# Reading an antibody interface on a rhodanese domain

The starting design is an antibody Fv, modelled against a mostly helical surface of its target, a rhodanese domain-containing protein from Gammaproteobacteria.

Target sequence: MLIIDVRTPEEFSAGHLKGAILIEYQNILEEIENYIDSKDAPIGLYCAAGIRSEFATQALLHHGYHQAVNLGSFTDLWQQYPQLRDESQ

Starting design: VH: EVQLVQSGAEVKKPGESLKISCKGSGYTFTDYYIGWVRQMPGKGLEWMGLIDPDQSMTEYSPSFQGQVTISADKSITTAYLQWSSLKASDTAMYYCARKLNKDSVVFDSWGQGTLVTVSS VL: DIVMTQTPLSSPVTLGQPASISCRSSQSVQDSEDTSLLSWLQQRPGQPPRLLIYEASNRYSGVPDRFSGSGAGTDFTLKISRVEAEDVGVYYCMQGKKSPYTFGGGTKVEIK

Predicted starting complex, target first:
Amino acid sequence: MLIIDVRTPEEFSAGHLKGAILIEYQNILEEIENYIDSKDAPIGLYCAAGIRSEFATQALLHHGYHQAVNLGSFTDLWQQYPQLRDESQ
Amino acid sequence: EVQLVQSGAEVKKPGESLKISCKGSGYTFTDYYIGWVRQMPGKGLEWMGLIDPDQSMTEYSPSFQGQVTISADKSITTAYLQWSSLKASDTAMYYCARKLNKDSVVFDSWGQGTLVTVSS
Amino acid sequence: DIVMTQTPLSSPVTLGQPASISCRSSQSVQDSEDTSLLSWLQQRPGQPPRLLIYEASNRYSGVPDRFSGSGAGTDFTLKISRVEAEDVGVYYCMQGKKSPYTFGGGTKVEIK
């Protein structure tokens, strides 16, 4: 699953999930094609509270990315999944 | 003094289109999300969707996905809710509401409502 | 979807007496910082909804202190310590944890 952080660059630099790529939510449709070859790719999106990532997820779903899913909040994912913690920050 | 002023009541027939409006004032319009809520006659509240008017990005409740279009024109600080083909079951009061902040879904300011009546 | 269940459906109360409204969610509305993303709204007859309480227990600006919210996770209560005539209306809980955002079915507070 490709993990996309849809927060600001400042939020991303302050800490993000391991292996996540940064695409601000308003740019999701413009930039997603730089990272995937197929609209069938599994995509998980997160942000601070899950609100921006819901906007981005629905944009992707509407444009044929049928495996896009909103993972919700960064802090929830960080707490629930120790394997996603990026401690190099 | 945050205000959300909605367009007036509508009486329509099934199959007609409709676009109702919600004009925000007393705050920086593009800094806040706007939600739409339906209240069917004698019933409770139903969240329909949310718009970021700065980026023109929308989120819909699954119950309303494909049934309505939410949009905004930030140059006139106005959000819209529209139907391409009204049904009698669309008869309801429709409210717009502004979110309190970006990180929680809490609506602190509400429009006065727009009554839409769809009948033969 | 998170289902929000309110009880009672109707709460007739003598003026000046307390009222208590329950809201229960089908899953936790609490975030990782232990904040419950639960709002209480008041809708007076013929009026739009009005925010009373956010994050389960925080009174919104201008809301009288006779209104209080409590609870966490899945079980929430709105209390009106001394019901006044202006408190007649329908009260809704709403969760803001997970899209789609959902309301309880409402509780009608009425005098007598």

Nothing here is measured experimentally; all structures and binding effects are computational predictions. Numbering runs sequentially along each chain. Antibody residues are marked heavy or light, and unmarked residues belong to the target.

Heavy Y33, L50, D52, M57 and E59 gather around target F55. Heavy Y33 also rests on I51, heavy D52 hydrogen-bonds to Y25, and heavy Q55 and M57 lie against target Y25 and Q26. Heavy E59 and light S99 meet E54, while heavy Y60 makes a backbone hydrogen bond with Q58. Light S32 contacts T75 and D76, and light K97 forms a salt bridge with D76.

Each variant is built from, and compared with, the best design so far, called the incumbent.

## Heavy-chain loops around Y25, I51 and F55

Problem: What does heavy Q55Y, in CDR-H2, do?

Solution: Predicted affinity is higher, and this variant becomes the incumbent. Tyrosine lies against Y25 and Q26 just as glutamine does, so its broad ring may simply cover them better. The gain comes despite the loss of a backbone hydrogen bond between light S32 and D76.

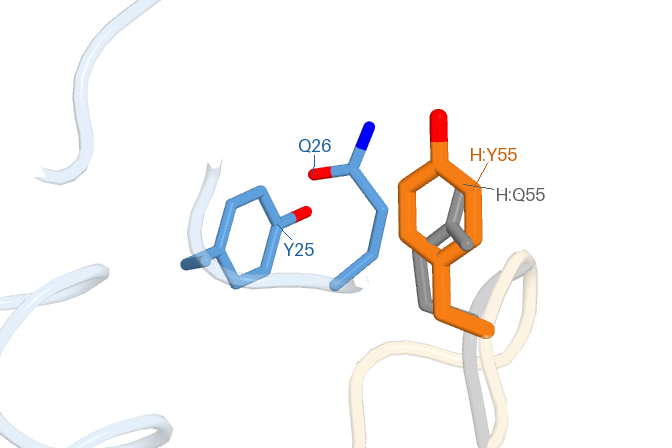
Heavy Q55Y beside target Y25 and Q26, with the old side chain gray, the new one orange and target residues blue. In every panel, a dashed line is a polar contact in that particular model; the text goes by what most predictions agree on, which may be fewer bonds.

Problem: What follows from combining heavy I51W and E59W in CDR-H2 with heavy K99M and K102F in CDR-H3?

Solution: The modelled interaction gets much weaker, and the incumbent stays. Beforehand, heavy E59 sits against E54, F55 and Q58, while the other residues only graze F55 or I51. Afterwards, the antibody cannot be placed reliably. The added rings may crowd the site, but no mutation can be blamed individually.

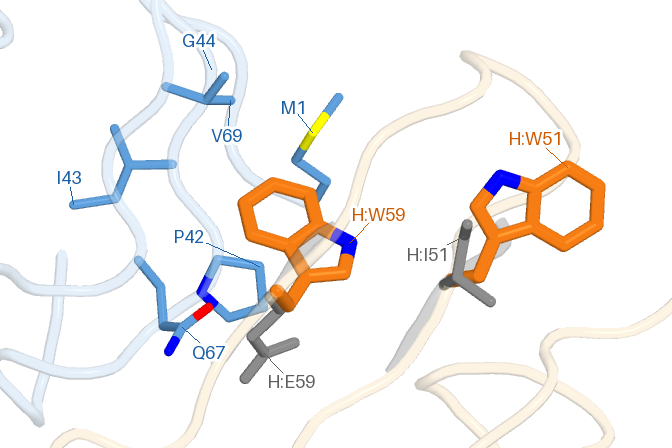
Heavy E59W and I51W, with the old binder overlaid on the new pose, near target M1, P42, I43, G44, Q67 and V69.

Problem: How does heavy K102R fare alone?

Solution: Predicted affinity is about the same, so lysine stays. Lysine brushes I51, and arginine brushes both I51 and Y25. The charge is preserved, and such glancing contact probably adds little.

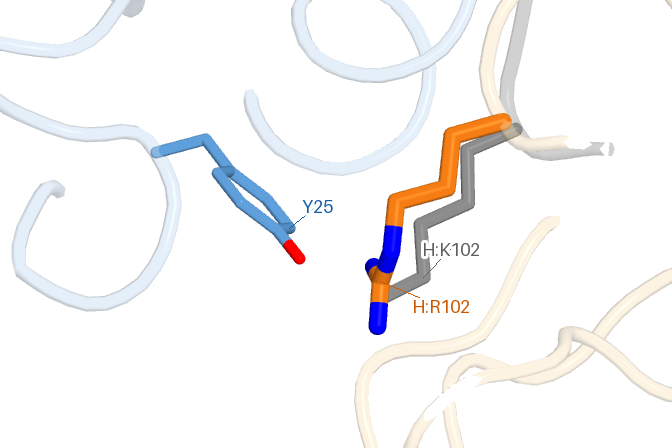
Heavy K102R with target Y25.

Problem: What happens with heavy I51A, D52I and Y55I in CDR-H2, plus light S32D in CDR-L1?

Solution: The set is predicted to be very harmful and is dropped. No dependable pose emerges. Isoleucine cannot reproduce the hydrogen bond from heavy D52 to Y25, the ring of heavy Y55 is gone, and light S32, a hydrogen-bond partner of D76, becomes an acid that could repel it. Any of these could matter, as could shrinking heavy I51.

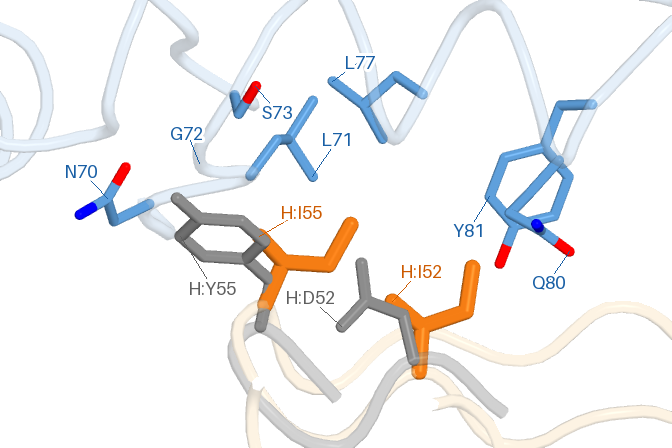
Heavy Y55I and D52I, with the old binder overlaid on the new pose, near target residues including N70, L71, S73 and Y81.

Problem: What is the effect of heavy K99V, in CDR-H3?

Solution: The modelled interaction gets stronger, and the mutation joins heavy Q55Y in the incumbent. Lysine only skims I51 and valine makes no persistent target contact, so the contacts do not explain the gain. Removing a charge near a hydrophobic patch, or steadying the loop, might contribute.

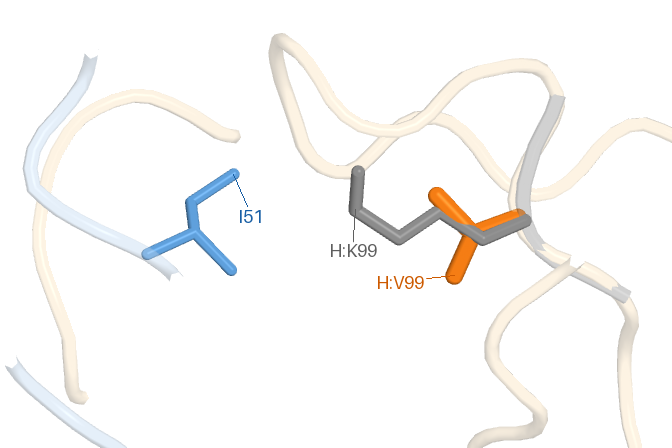
Heavy K99V with target I51.

Problem: With heavy V99 in place, what does heavy K102R do?

Solution: Predicted affinity is again essentially unchanged, and lysine is kept. This time arginine trades lysine's faint contact with I51 for a hydrogen bond to Y25. The cost of ordering a long side chain and stripping away its water may offset that bond.

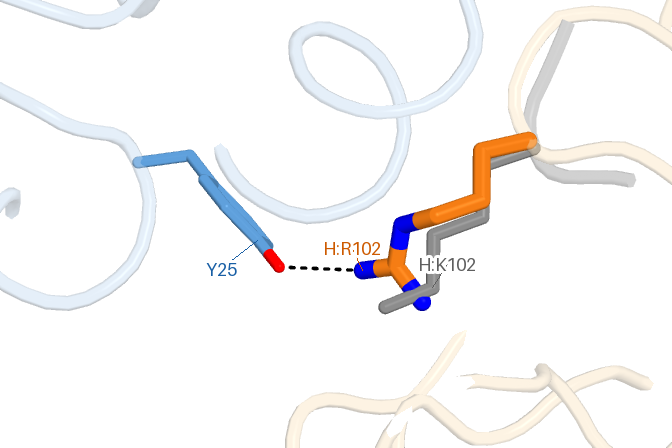
Heavy K102R beside target Y25.

## The center of the site

Problem: How does the design respond to heavy Y33F in CDR-H1, heavy L50Y and D52E in CDR-H2, and light S99D in CDR-L3?

Solution: Predicted affinity is far lower, and the variant is discarded. All the original heavy residues here press on F55, and their replacements yield no trustworthy pose. Longer side chains may spoil that fit or the hydrogen bond to Y25, and light S99D introduces an acid where serine meets E54. These effects cannot be separated.

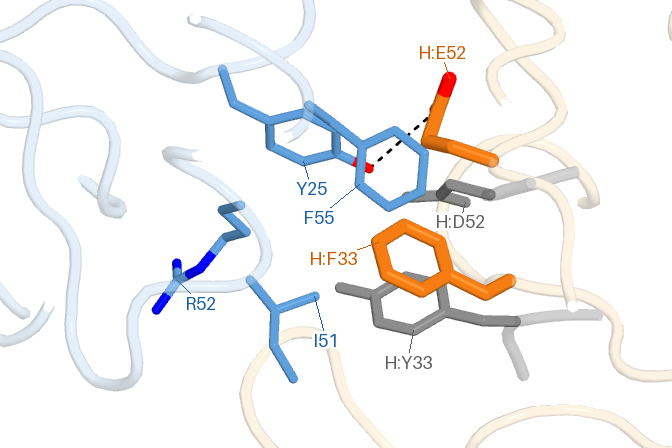
Heavy Y33F and D52E with target Y25, I51, R52 and F55.

Problem: What does heavy Y33Q do by itself?

Solution: It is predicted to be very harmful, so tyrosine stays. Tyrosine spans I51 and F55, whereas glutamine reaches only F55. This isolated mutation suggests that covering both hydrophobic residues matters, a job poorly suited to a slim polar side chain.

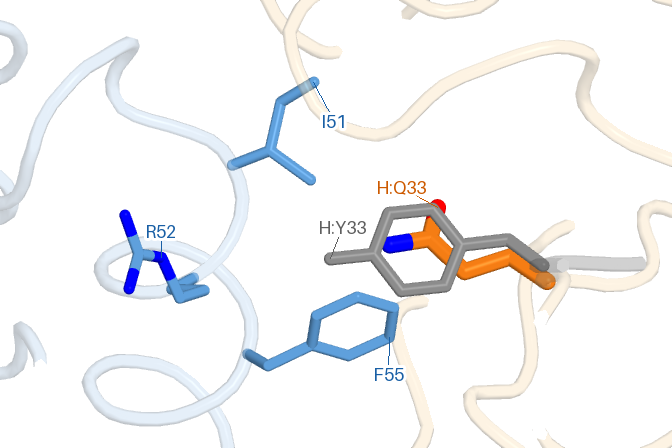
Heavy Y33Q with target I51, R52 and F55.

Problem: What comes of heavy D103W, in CDR-H3?

Solution: The modelled interaction becomes far weaker, and the incumbent stands. Aspartate just reaches A49 and I51, but with tryptophan the antibody's placement is uncertain. There may be no room for the large ring, or the loop's shape may depend on aspartate.

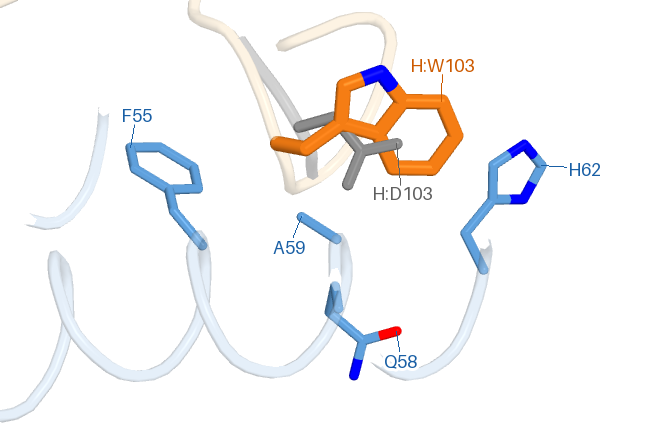
Heavy D103W, with the old binder overlaid on the new pose, near target F55, Q58, A59 and H62.

## The edges at T75 and Q26

Problem: Does light S32Y, in CDR-L1, shift the prediction?

Solution: Predicted affinity holds about level, and serine remains. In this incumbent serine rests on T75, and tyrosine extends the contact to Q79. Extra coverage of this polar edge seems to be worth little.

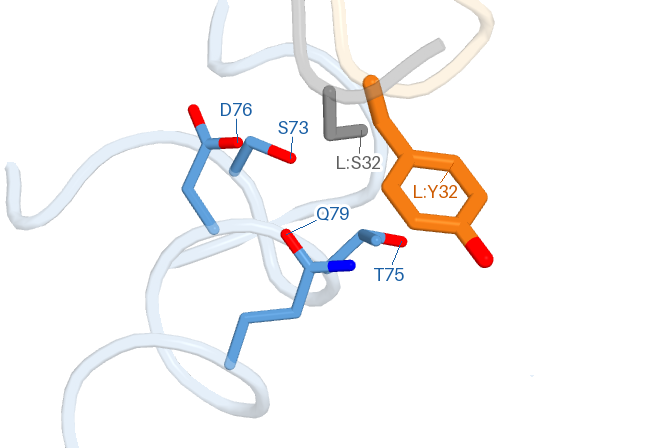
Light S32Y with target S73, T75, D76 and Q79.

Problem: What happens when heavy Y55F removes a hydroxyl from CDR-H2?

Solution: The mutation is predicted to be harmless but brings no clear gain, so it is not adopted. Phenylalanine lies on Y25 and Q26 as tyrosine does, suggesting that the hydroxyl is dispensable.

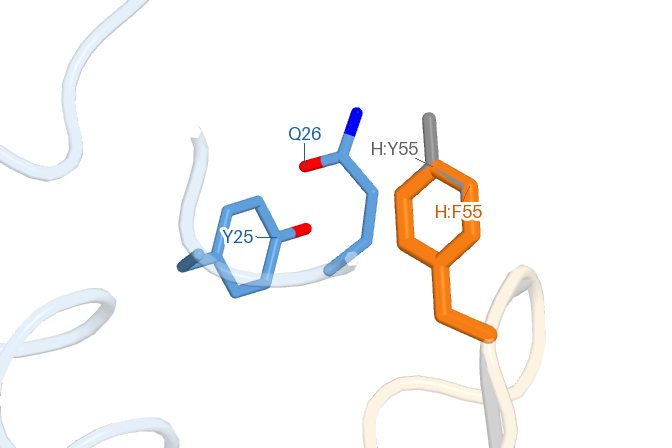
Heavy Y55F with target Y25 and Q26.

Problem: How does heavy Y55H compare?

Solution: The modelled interaction is about as strong, and tyrosine is retained. Histidine keeps the same neighbors and adds a hydrogen bond to Y25. Since tyrosine, phenylalanine and histidine fare alike and glutamine trails tyrosine, a flat ring is probably the useful feature.

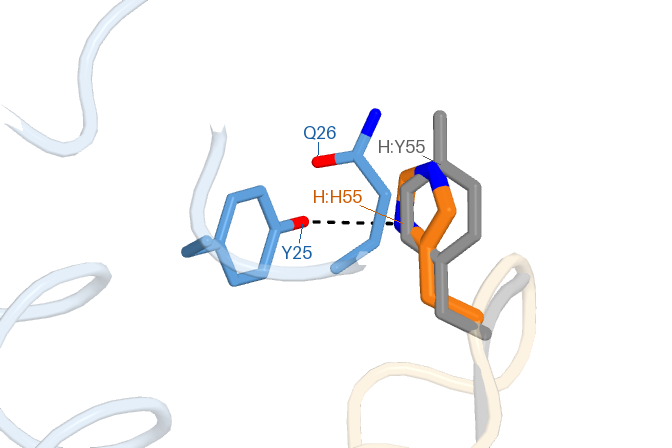
Heavy Y55H with target Y25 and Q26.

## Along the helix from I51 to Q58

Problem: What results from heavy M57V and E59Y in CDR-H2 together with heavy D103F and V105H in CDR-H3?

Solution: Predicted affinity is much lower, and none of the mutations is kept. The complex has no reliable arrangement. Valine may lack the reach of heavy M57 across Y25, Q26 and F55. Heavy D103 and V105, which both graze target I51, become rings, recalling heavy D103W, though the cause is not isolated.

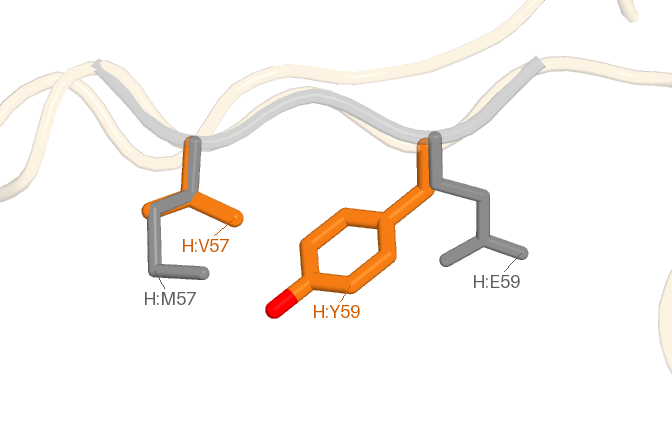
Heavy E59Y and M57V, with the old binder overlaid on the new pose.

Problem: What does heavy T58Q, in CDR-H2, change?

Solution: It is predicted to be roughly neutral, and threonine stays. Either side chain makes only marginal contact with F55 and Q58, which probably explains the indifference.

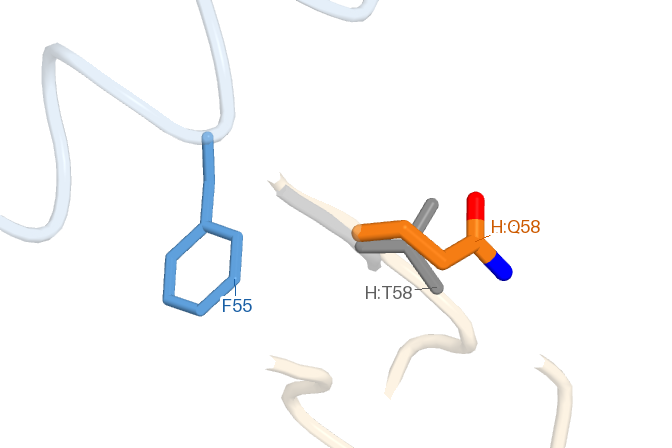
Heavy T58Q with target F55.

Problem: What is the joint effect of heavy E59V in CDR-H2, heavy L100M and K102R in CDR-H3, and light Y101F in CDR-L3?

Solution: The combination is predicted to be helpful and becomes the incumbent. Heavy V59 keeps glutamate's contacts with E54, F55 and Q58 without holding a negative charge beside E54. Light F101 settles against hydrophobic I51, which tyrosine only brushes. Heavy R102 hydrogen-bonds to Y25, and the unchanged heavy D103 now rests on A49. Heavy position 100 has no lasting target contact before or after.

Relief of charge repulsion and closer hydrophobic packing are plausible reasons for the gain. No single mutation can be credited, and heavy K102R alone makes little difference.

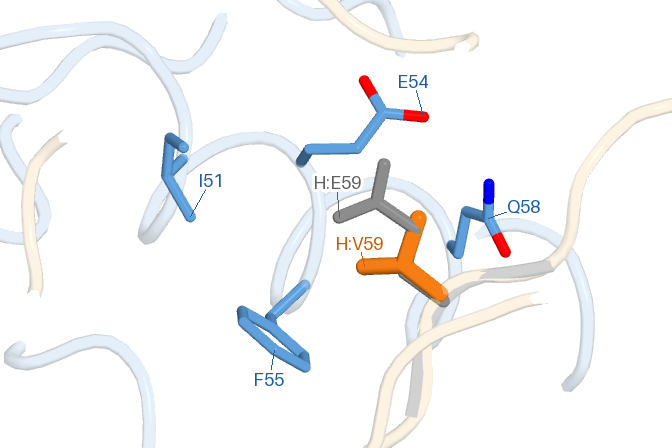
Heavy E59V with target I51, E54, F55 and Q58.

## The whole interface

The best design carries heavy Q55Y, E59V, K99V, L100M and K102R, plus light Y101F. Its predicted affinity is far higher than the starting design's, and its interface is modelled with confidence.

Final design: VH: EVQLVQSGAEVKKPGESLKISCKGSGYTFTDYYIGWVRQMPGKGLEWMGLIDPDYSMTVYSPSFQGQVTISADKSITTAYLQWSSLKASDTAMYYCARVMNRDSVVFDSWGQGTLVTVSS VL: DIVMTQTPLSSPVTLGQPASISCRSSQSVQDSEDTSLLSWLQQRPGQPPRLLIYEASNRYSGVPDRFSGSGAGTDFTLKISRVEAEDVGVYYCMQGKKSPFTFGGGTKVEIK

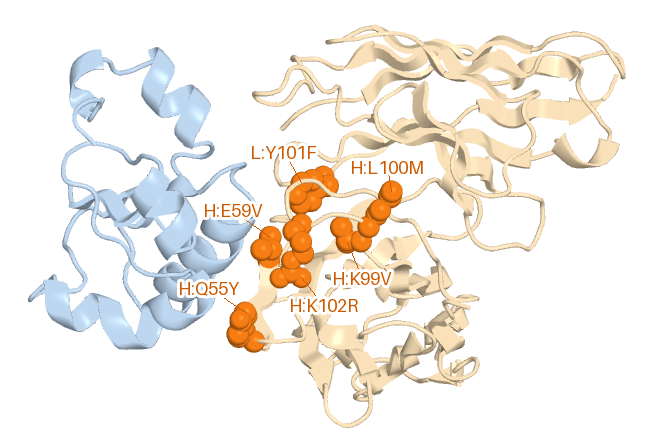
The whole final complex, with the target pale blue, the binder pale orange and side chains that differ from the start as orange spheres.

The predictions favor close, largely hydrophobic coverage of target I51 and F55. The ring of heavy Y33 bridges them, supported by nonpolar heavy L50, M57 and V59 on F55 and by light F101 on I51. Around Y25 and Q26, they favor an aromatic ring at heavy 55, with heavy D52 retained as a hydrogen-bond partner for Y25. Heavy Y60 keeps its backbone hydrogen bond with Q58, while light S32 and S99 meet target T75 and E54, respectively.

Valine is preferred to lysine at heavy 99. An uncharged residue at heavy 59 also appears to suit the acidic E54, although that evidence comes from a combination.

The predictions argue against glutamine at heavy 33, tryptophan at heavy 103 and, with individual causes unresolved, the combinations that add rings or replace heavy D52 around F55. Extra hydrogen bonds to Y25 and wider contact near T75 are tolerated, but alone they bring no clear predicted gain.